The target is a response regulator from Mucilaginibacter, or possibly one domain of it. The site is a patch of helices and adjoining loops that mixes hydrophobic and charged side chains.

Target sequence: MIANPLNVLLIDDDFLNNYISTKFIQRYFTNSNITSCLNGKIAIDLLADNKAKQPEFNYDYIFLDLNMPVMNGWEFLDQYTFLKIDPTVKSNLFLLTSSIHKDDVSKASKYPLIKEFITKPLYSEKIMEIFNVAQLSDSN

The binder is an antibody Fv with this starting sequence: VH: QVQLQQSGAELVRPGTSVKISCKASGYTFTSYDMGWVKQRPGHGLEWIGDIEPEDGETNYNEKFKGKATLTADTSSSTAYMQLSSLTSEDSAVYFCATIVGTNYYWGQGTTLTVSS VL: DIQMTQSSSSFSVSLGDRTTITCKASEDITRARAWFQQKPGNAPRLLISGAKFLNTGVPSRFSGSGSGKDYTLSITSLQTEDVATYYCQQAFGLPETFGGGTKLEIK

Predicted structure:
């Protein structure tokens, strides 16, 4: 059901991965607003500014890569928590990775806000699973 | 500009109660938790608790349960901390504080003196 | 509760020197660490969050580092305006806790 635009934040230092993920999401959600950030610092500054200026605004989904320059995914999660960006966990946050490692799973358990690890790239089956998309015509 | 303005210094007797206010301006009060911190000479800074102004939900340091009661009035953008059954151990400077954007904002502090 | 221990309560340091203040957590706190500066009569001021990220307007002579249980605040080329008490903090778990403070004085 698509009543409002889907707001998605992609945080990945690989602009090609961001581009590919954007195309896959838009294929199923033509009325989506997708924002890409190339590192955690850019994303934190964006999120903090949004909260200050548009406190009612919220990303429905955040996809976070772990390995990034300036501020990596773990450092992003630390700042996200410290700055109380989303203290009621309104956003669904997912970790994106090339492969899932046991050490990363163990570390992620210390961050209850993480919904799931997802192996890159975001492809159609995973997008459908995550977004719970029902096949409905958009009358809006 | 974000500003937290606290009520003035208090001189009170043991066994009484006091209510300290923290008036917020320059940001959307209901979107940010308000924290409270105690500072005594020689004891540094102690986190008392925080409150979500929108729904009144609180988290308390166990040390201050029964001592501190946090409330918020969204119509006046003011957070309150009531301290009950006062003793000389409650004499301190009390701060309200909040995080807005990437910045940490503090009130100016309220000095409480509990004296017989 | 997670205890934050600052091993030194005070330092006497010379202008222009490099100074390092340490903080040790009682548990591995992988994140949510901060450093605050407080001058007499004032509220604390955030210097560093996330162990290493300078807050806006903080001079670049301040830096932070550390992981696990051990964290440091470094001041290169100490200035007179850096005379203050410095507190580490964790907000990893509740209750949030602060170190006992380290007072810097000019020698």
């Amino acid at each position: 059901m698509i009543a409002n635009p889907l707001n998605v934040l992609l945080i990945d230092d690989d602009f090609l991965n961001n581009y590919i993920s954007t195309k896959f999401i838009q294929r199923y959600f033509t009325n989506s607003n997708i924002t890409s950030c190339l590192n955690g610092k850019i994303a934190i500054d964006l999120l903090a500014d949004n909260k200050a200026k548009q406190p009612e605004f919220n990303y429905d989904y955040i996809f976070l890569d772990l390995n990034m320059p300036v501020m990596n995914g773990w450092e992003f999660l630390d700042q996200y928590t410290f700055l109380k960006i989303d203290p009621t966990v309104k956003s669904n946050l997912f970790l994106l990775t090339s492969s899932i490692h046991k050490d990363d799973v163990s570390k992620a358990s210390k961050y209850p806000l993480i919904k799931e690890f997802i192996t890159k790239p975001l492809y159609s089956e995973k997008i459908m699973e995550i977004f719970n998309v029902a096949q409905l015509s958009d009358s809006n | 500009q974000v500003q937290l303005q606290q009520s003035g210094a208090e001189l009170v007797r043991p066994g009484t109660s006091v209510k300290i206010s923290c008036k917020a301006s320059g940001y959307t009060f209901t979107s940010y938790d308000m924290g409270w911190v105690k500072q005594r000479p020689g004891h540094g800074l102690e986190w008392i608790g925080d409150i979500e102004p929108e729904d009144g939900e609180t988290n308390y340091n166990e040390k201050f349960k029964g001592k501190a009661t946090l409330t918020a009035d969204t119509s006046s953008s003011t957070a309150y901390m009531q301290l009950s059954s006062l003793t000389s151990e409650d004499s301190a400077v009390y701060f309200c504080a909040t995080i807005v954007g990437t910045n940490y904002y503090w009130g100016q502090g309220t000095t409480l003196t509990v004296s017989s | 509760d997670i205890q934050m221990t600052q091993s030194s309560s005070s330092f006497s340091v010379s202008l222009g020197d490099r100074t390092t203040i340490t903080c040790k957590a009682s548990e591995d706190i992988t994140r949510a660490r901060a450093w605050f500066q407080q001058k007499p009569g004032n509220a604390p001021r955030l210097l560093i969050s996330g162990a290493k990220f300078l807050n806006t307007g903080v001079p670049s002579r301040f830096s932070g580092s550390g992981s696990g249980k051990d964290y440091t605040l470094s001041i290169t080329s100490l200035q007179t305006e850096d005379v203050a008490t410095y507190y580490c903090q964790q907000a990893f778990g509740l209750p949030e806790t602060f170190g006992g403070g380290t007072k810097l004085e000019i020698k």

Numbering is sequential along each chain. Binder residues are marked heavy or light, and all others belong to the target. Every structure and binding effect here is a computed estimate that only experiment could confirm. Each trial edits the template, meaning the best design so far.

What happens with heavy I99F and heavy G101F, both in CDR-H3? The pair underperforms badly in silico, and no reliable complex is predicted. In the template, heavy I99 rests against L83, while heavy G101 grazes A48 and L83. Two aromatic rings may be too bulky for this space.

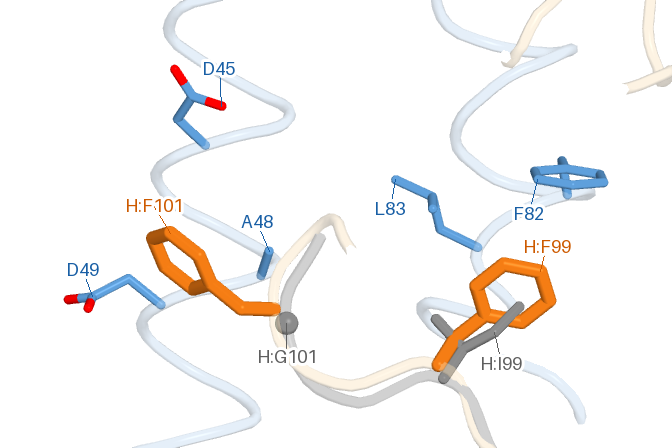
Heavy I99F and G101F near target A48, F82 and L83, with old side chains gray, new ones orange and target residues blue. Throughout, dashed lines are the polar contacts of just the one model drawn; the text goes by what most predictions agree on, which may be fewer bonds.

How do heavy S31Y in CDR-H1 and heavy T102I in CDR-H3 fare? The modelled interaction gets weaker. Both turn glancing contacts into packing, the tyrosine against A52 and P55 and the isoleucine against L83. Light D28 also gains a salt bridge to K110, but heavy Y32 loses its hydrogen bond to the K51 backbone. The added contacts evidently do not ensure a better fit.

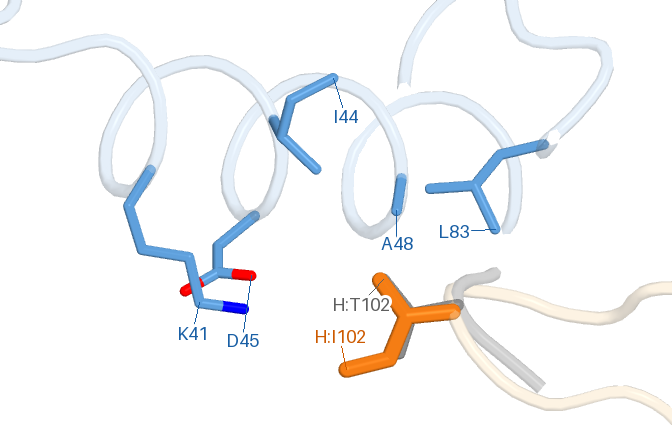
Heavy T102I beside target D45, A48 and L83.

What do heavy I99V and heavy T102R do? They give a far poorer predicted binder, without a dependable pose. Valine shortens the side chain that meets L83. Arginine could in principle pair with D45, but it puts a long, charged group where heavy T102 skims A48 and L83. Either edit could be responsible.

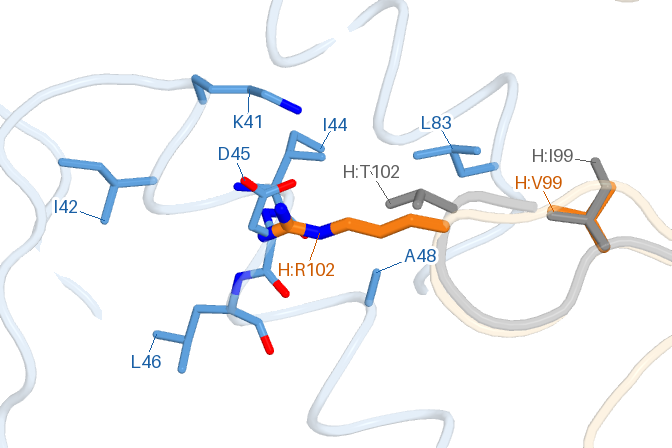
Heavy I99V and T102R, laid onto the template's pose, near target D45, A48 and L83.

Next, what about heavy I99Y with light K52R in CDR-L2? This variant falls far behind in silico and finds no settled pose. Arginine retains the charge that light K52 uses to pair with E75, so suspicion leans toward the tyrosine. Larger and smaller replacements for heavy I99 have now fared alike, suggesting a snug fit against L83, although none comes alone.

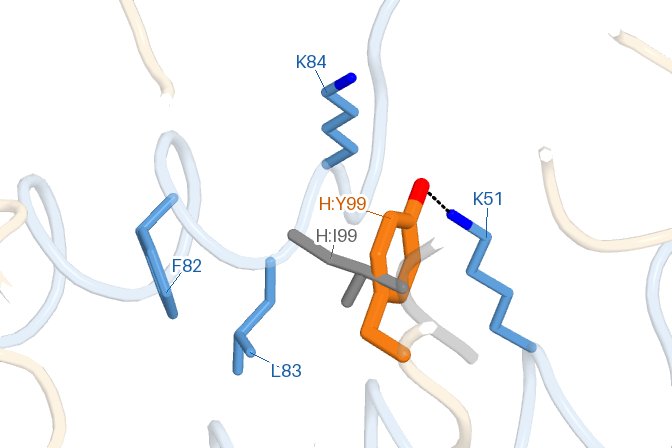
Heavy I99Y near target F82, L83 and K84.

What follows from heavy Y104Q in CDR-H3 and light A32V in CDR-L1? The modelled interaction gets much weaker, and the pose becomes uncertain. Heavy Y104 lies against F82, and polar glutamine is plausibly a poor partner for that ring. Valine enlarges light A32, which only brushes D78 and F82, but its own effect cannot be separated out.

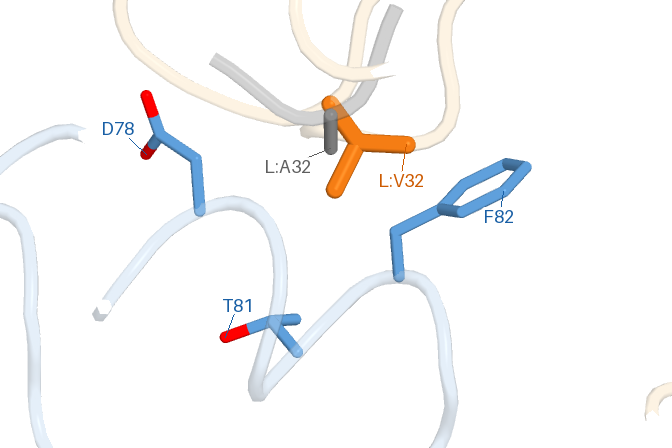
Light A32V beside target D78, T81 and F82.

How does the design respond to heavy S31D and light T30Q in CDR-L1? It underperforms by a wide margin in silico, with no trustworthy placement. Both original residues are peripheral, heavy S31 near K51 and P55, and light T30 near D78, K110 and Y111. Such faint contacts do not explain so large a drop.

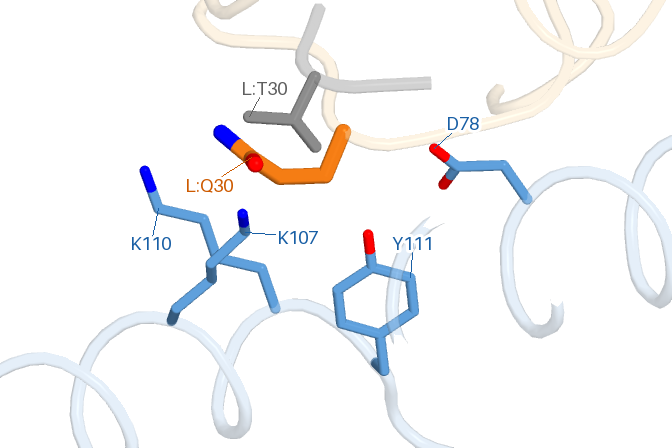
Light T30Q among target D78, K107, K110 and Y111.

What comes of heavy V100I in CDR-H3 plus light K52S? The result is a much poorer predicted binder whose pose is unresolved. Heavy V100 has no consistent contact with the target, whereas light K52 forms a salt bridge with E75 that serine cannot replace. Losing that pair is a plausible cause, though isoleucine could also disturb its loop.

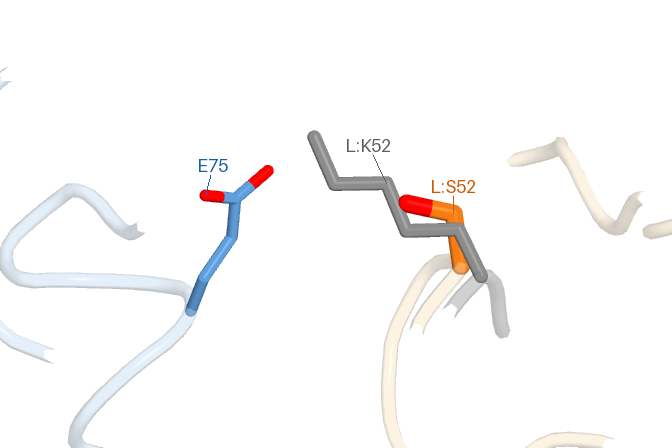
Light K52S opposite target E75.

Where do heavy Y32F in CDR-H1 and heavy G101D lead? The modelled interaction weakens sharply, leaving no credible complex. Heavy Y32 leans on K51 and hydrogen-bonds to the backbone of K51 and A52, and phenylalanine lacks its hydroxyl. Aspartate meanwhile brings charge close to nonpolar A48 and L83. Both changes could be costly.

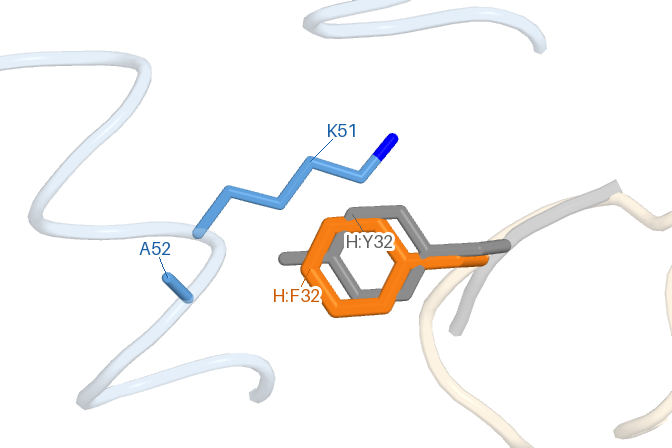
Heavy Y32F beside target K51 and A52.

What is the effect of heavy E52D in CDR-H2 and light F92Y in CDR-L3? The pair outperforms in silico and becomes the template. Light F92 had no lasting target contact, but tyrosine hydrogen-bonds to the K110 backbone, while the shorter heavy D52 gives up a faint touch on T88. Light T30 now packs against K110 and light A32 against T81, although the salt bridge from heavy D50 to K84 and the contact of light R31 with Y111 disappear. The new hydrogen bond is the likeliest benefit, but it is not isolated.

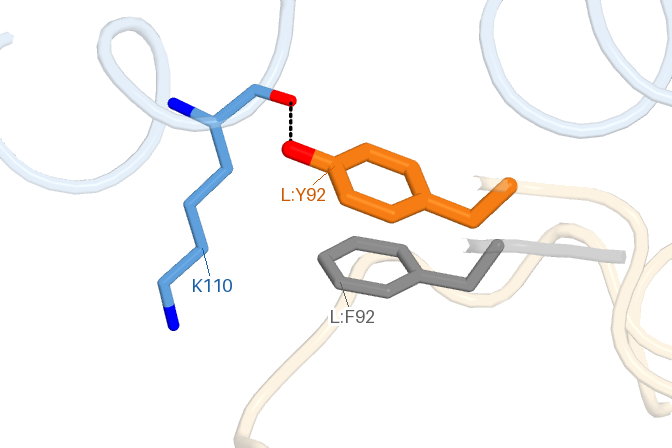
Light F92Y beside target K110.

How do light D28A and light A32Y, both in CDR-L1, compare with this template? They make a far poorer predicted binder, with no convincing pose. Alanine removes the salt bridge between light D28 and K110. Tyrosine may also be too large for the spot where light A32 meets T81.

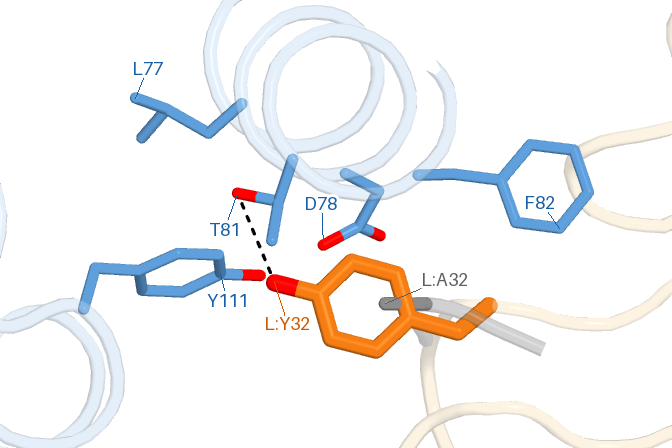
Light A32Y near target D78, T81, F82 and Y111.

What about heavy S31Q together with light G50Y in CDR-L2? The modelled interaction gets weaker. Glutamine settles against P55, and tyrosine replaces the backbone hydrogen bond from light G50 to Q79 with packing along E75, D78 and Q79 and a hydrogen bond to D78. However, the pose shifts, separating heavy I99 from L83 and heavy Y104 from F82. New contacts elsewhere apparently fail to offset the loss of this hydrophobic centre.

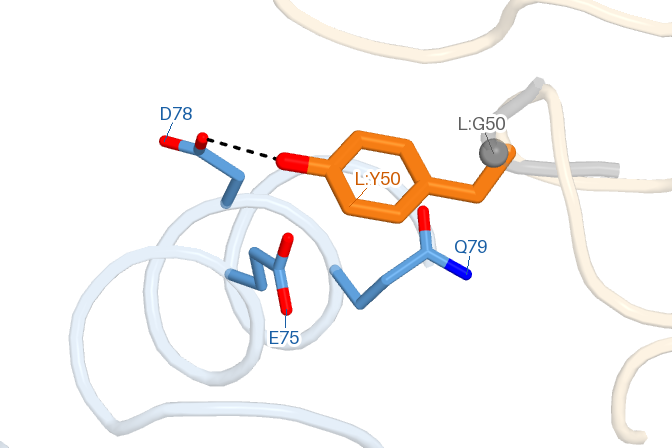
Light G50Y near target E75, D78 and Q79, with the old binder laid onto the new pose.

What do heavy S31A and light F53W in CDR-L2 bring? The design is a better predicted binder, and both edits are kept. Alanine packs against P55, which serine only grazed. Tryptophan meets the same M71, E75 and Q79 as phenylalanine, and its broader ring may cover them more fully. Either could account for the gain.

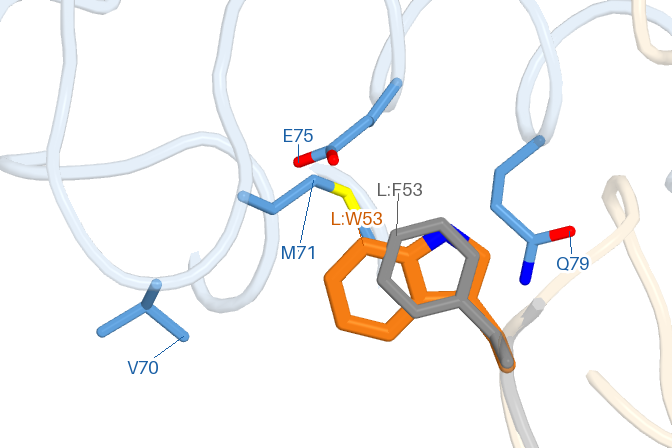
Light F53W against target M71, E75 and Q79.

What happens with light S49G in the framework and light G50L next door? In silico the variant underperforms heavily and has no reliable pose. Light S49 hydrogen-bonds to Q79 and touches F82, and glycine strips away its side chain. Leucine may crowd the close approach of the light G50 backbone to Q79.

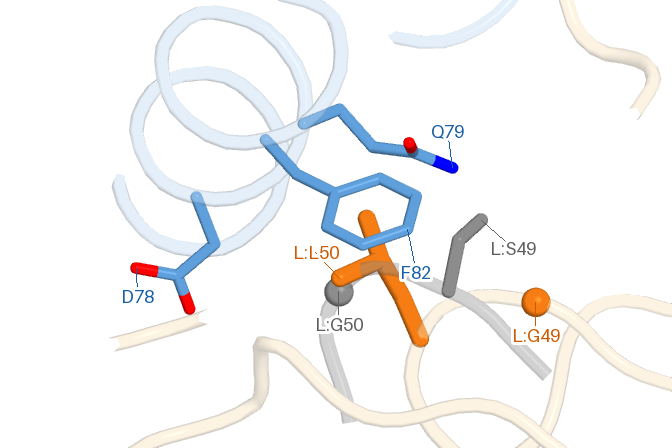
Light S49G and G50L near target D78, Q79 and F82.

How do heavy Y104V and light R33F in CDR-L1 turn out? The modelled interaction gets stronger, making this the new template. Valine only brushes F82, where tyrosine packed, and light position 33 stays marginal to that ring. Light A91 takes up packing against F82, while light A32 loses it and light R31 loses a backbone hydrogen bond to D78. These contacts do not readily explain the gain, but they show that heavy position 104 need not be aromatic.

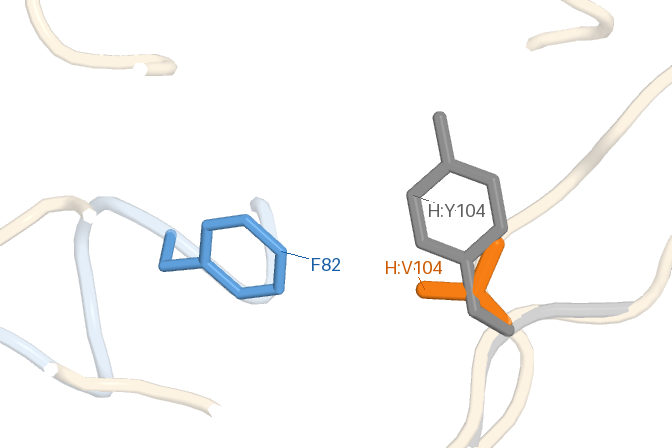
Heavy Y104V beside target F82.

What results from heavy T102S and heavy V104N? This is a much poorer predicted binder. Heavy T102 packs against L83 in the template, but serine, a methyl group smaller, hardly reaches it. Asparagine loses touch with F82, although heavy I99 and light L46 move against that ring. As with glutamine earlier, a polar amide at heavy position 104 may suit these surroundings badly.

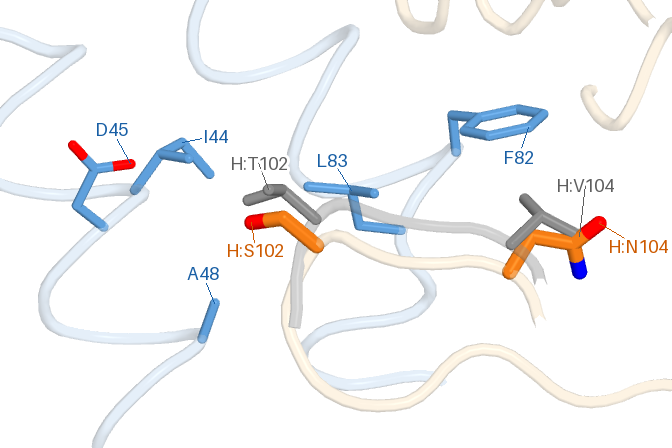
Heavy T102S and V104N near target A48, F82 and L83.

How does heavy Y32F do when paired with light S49L? It underperforms greatly in silico. Phenylalanine packs against K51 and A52 but cannot keep the hydrogen bond to the A52 backbone. Leucine contacts Q79, F82 and L83, yet the hydrogen bonds to Q79 from both light S49 and light G50 vanish. Greasy contact seems a poor substitute for these polar links.

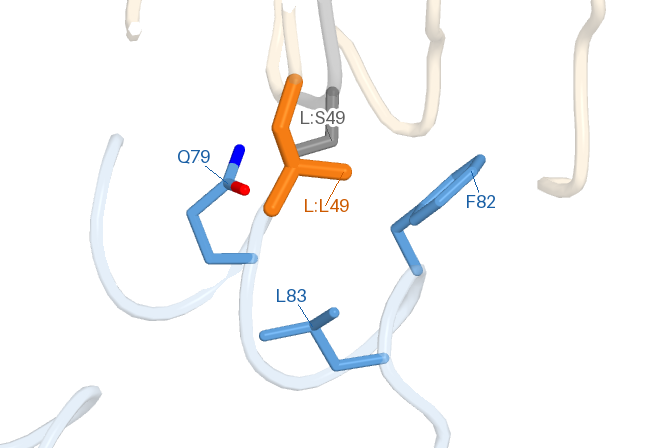
Light S49L near target Q79, F82 and L83.

And what do heavy D33E in CDR-H1 and light A32V produce? They outperform the template in silico and are carried forward. Heavy D33 had no stable contact, but the longer glutamate forms a salt bridge with K84, and heavy D50 regains its own. Valine keeps T81 and adds F82. Its earlier poor showing may therefore reflect heavy Y104Q or the different template.

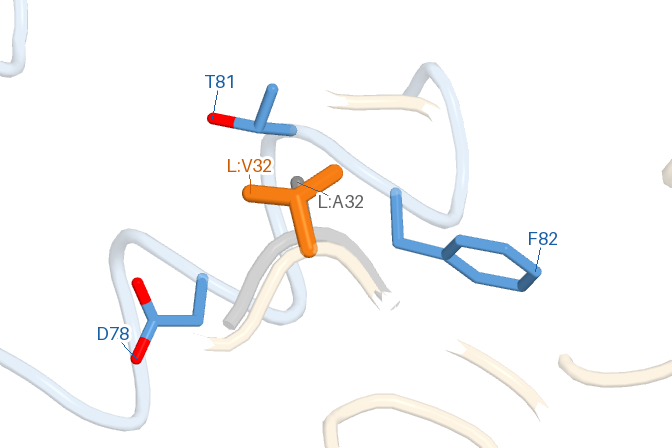
Light A32V next to target D78, T81 and F82.

This last variant is the best overall, a far better predicted binder than the start, with a confidently modelled interface. It carries heavy S31A, D33E, E52D and Y104V, and light A32V, R33F, F53W and F92Y.

Final sequence: VH: QVQLQQSGAELVRPGTSVKISCKASGYTFTAYEMGWVKQRPGHGLEWIGDIDPEDGETNYNEKFKGKATLTADTSSSTAYMQLSSLTSEDSAVYFCATIVGTNVYWGQGTTLTVSS VL: DIQMTQSSSSFSVSLGDRTTITCKASEDITRVFAWFQQKPGNAPRLLISGAKWLNTGVPSRFSGSGSGKDYTLSITSLQTEDVATYYCQQAYGLPETFGGGTKLEIK

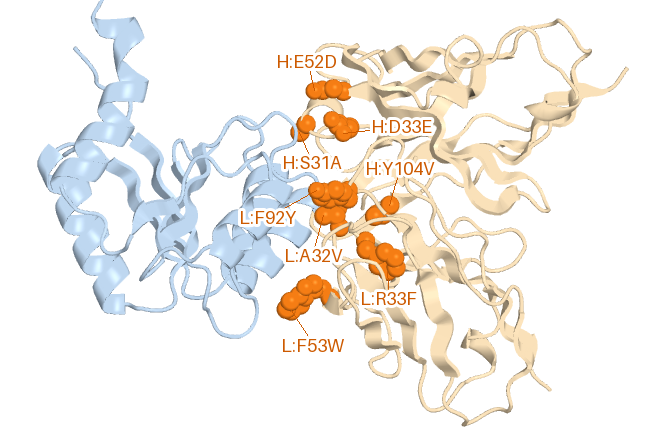
The final complex, with the target pale blue, the binder pale orange and side chains that differ from the start as orange spheres.

Allowing for edits always coming in pairs, the predictions favor a close-fitting, largely nonpolar surround for F82 and L83. Heavy I99 and heavy T102 meet L83, while heavy V104 and light V32, A34 and A91 gather around F82. At the edges, they favor a broad aromatic at light position 53 over M71, E75 and Q79, and alanine at heavy position 31 against P55.

They also favor matched charges: heavy E33, heavy D50 and light E96 for K84, light D28 for K110, light K52 for E75, and light R31 for D78. Hydrogen bonds complete the interface, from tyrosines at heavy 32 and light 92 to the target backbone, and from light S49 and light G50 to Q79.

The changes to avoid, on these predictions, are replacing heavy I99 or heavy T102, adding bulk at heavy G101 or light G50, placing polar amides at heavy position 104, and giving up those salt bridges or hydrogen bonds for extra packing.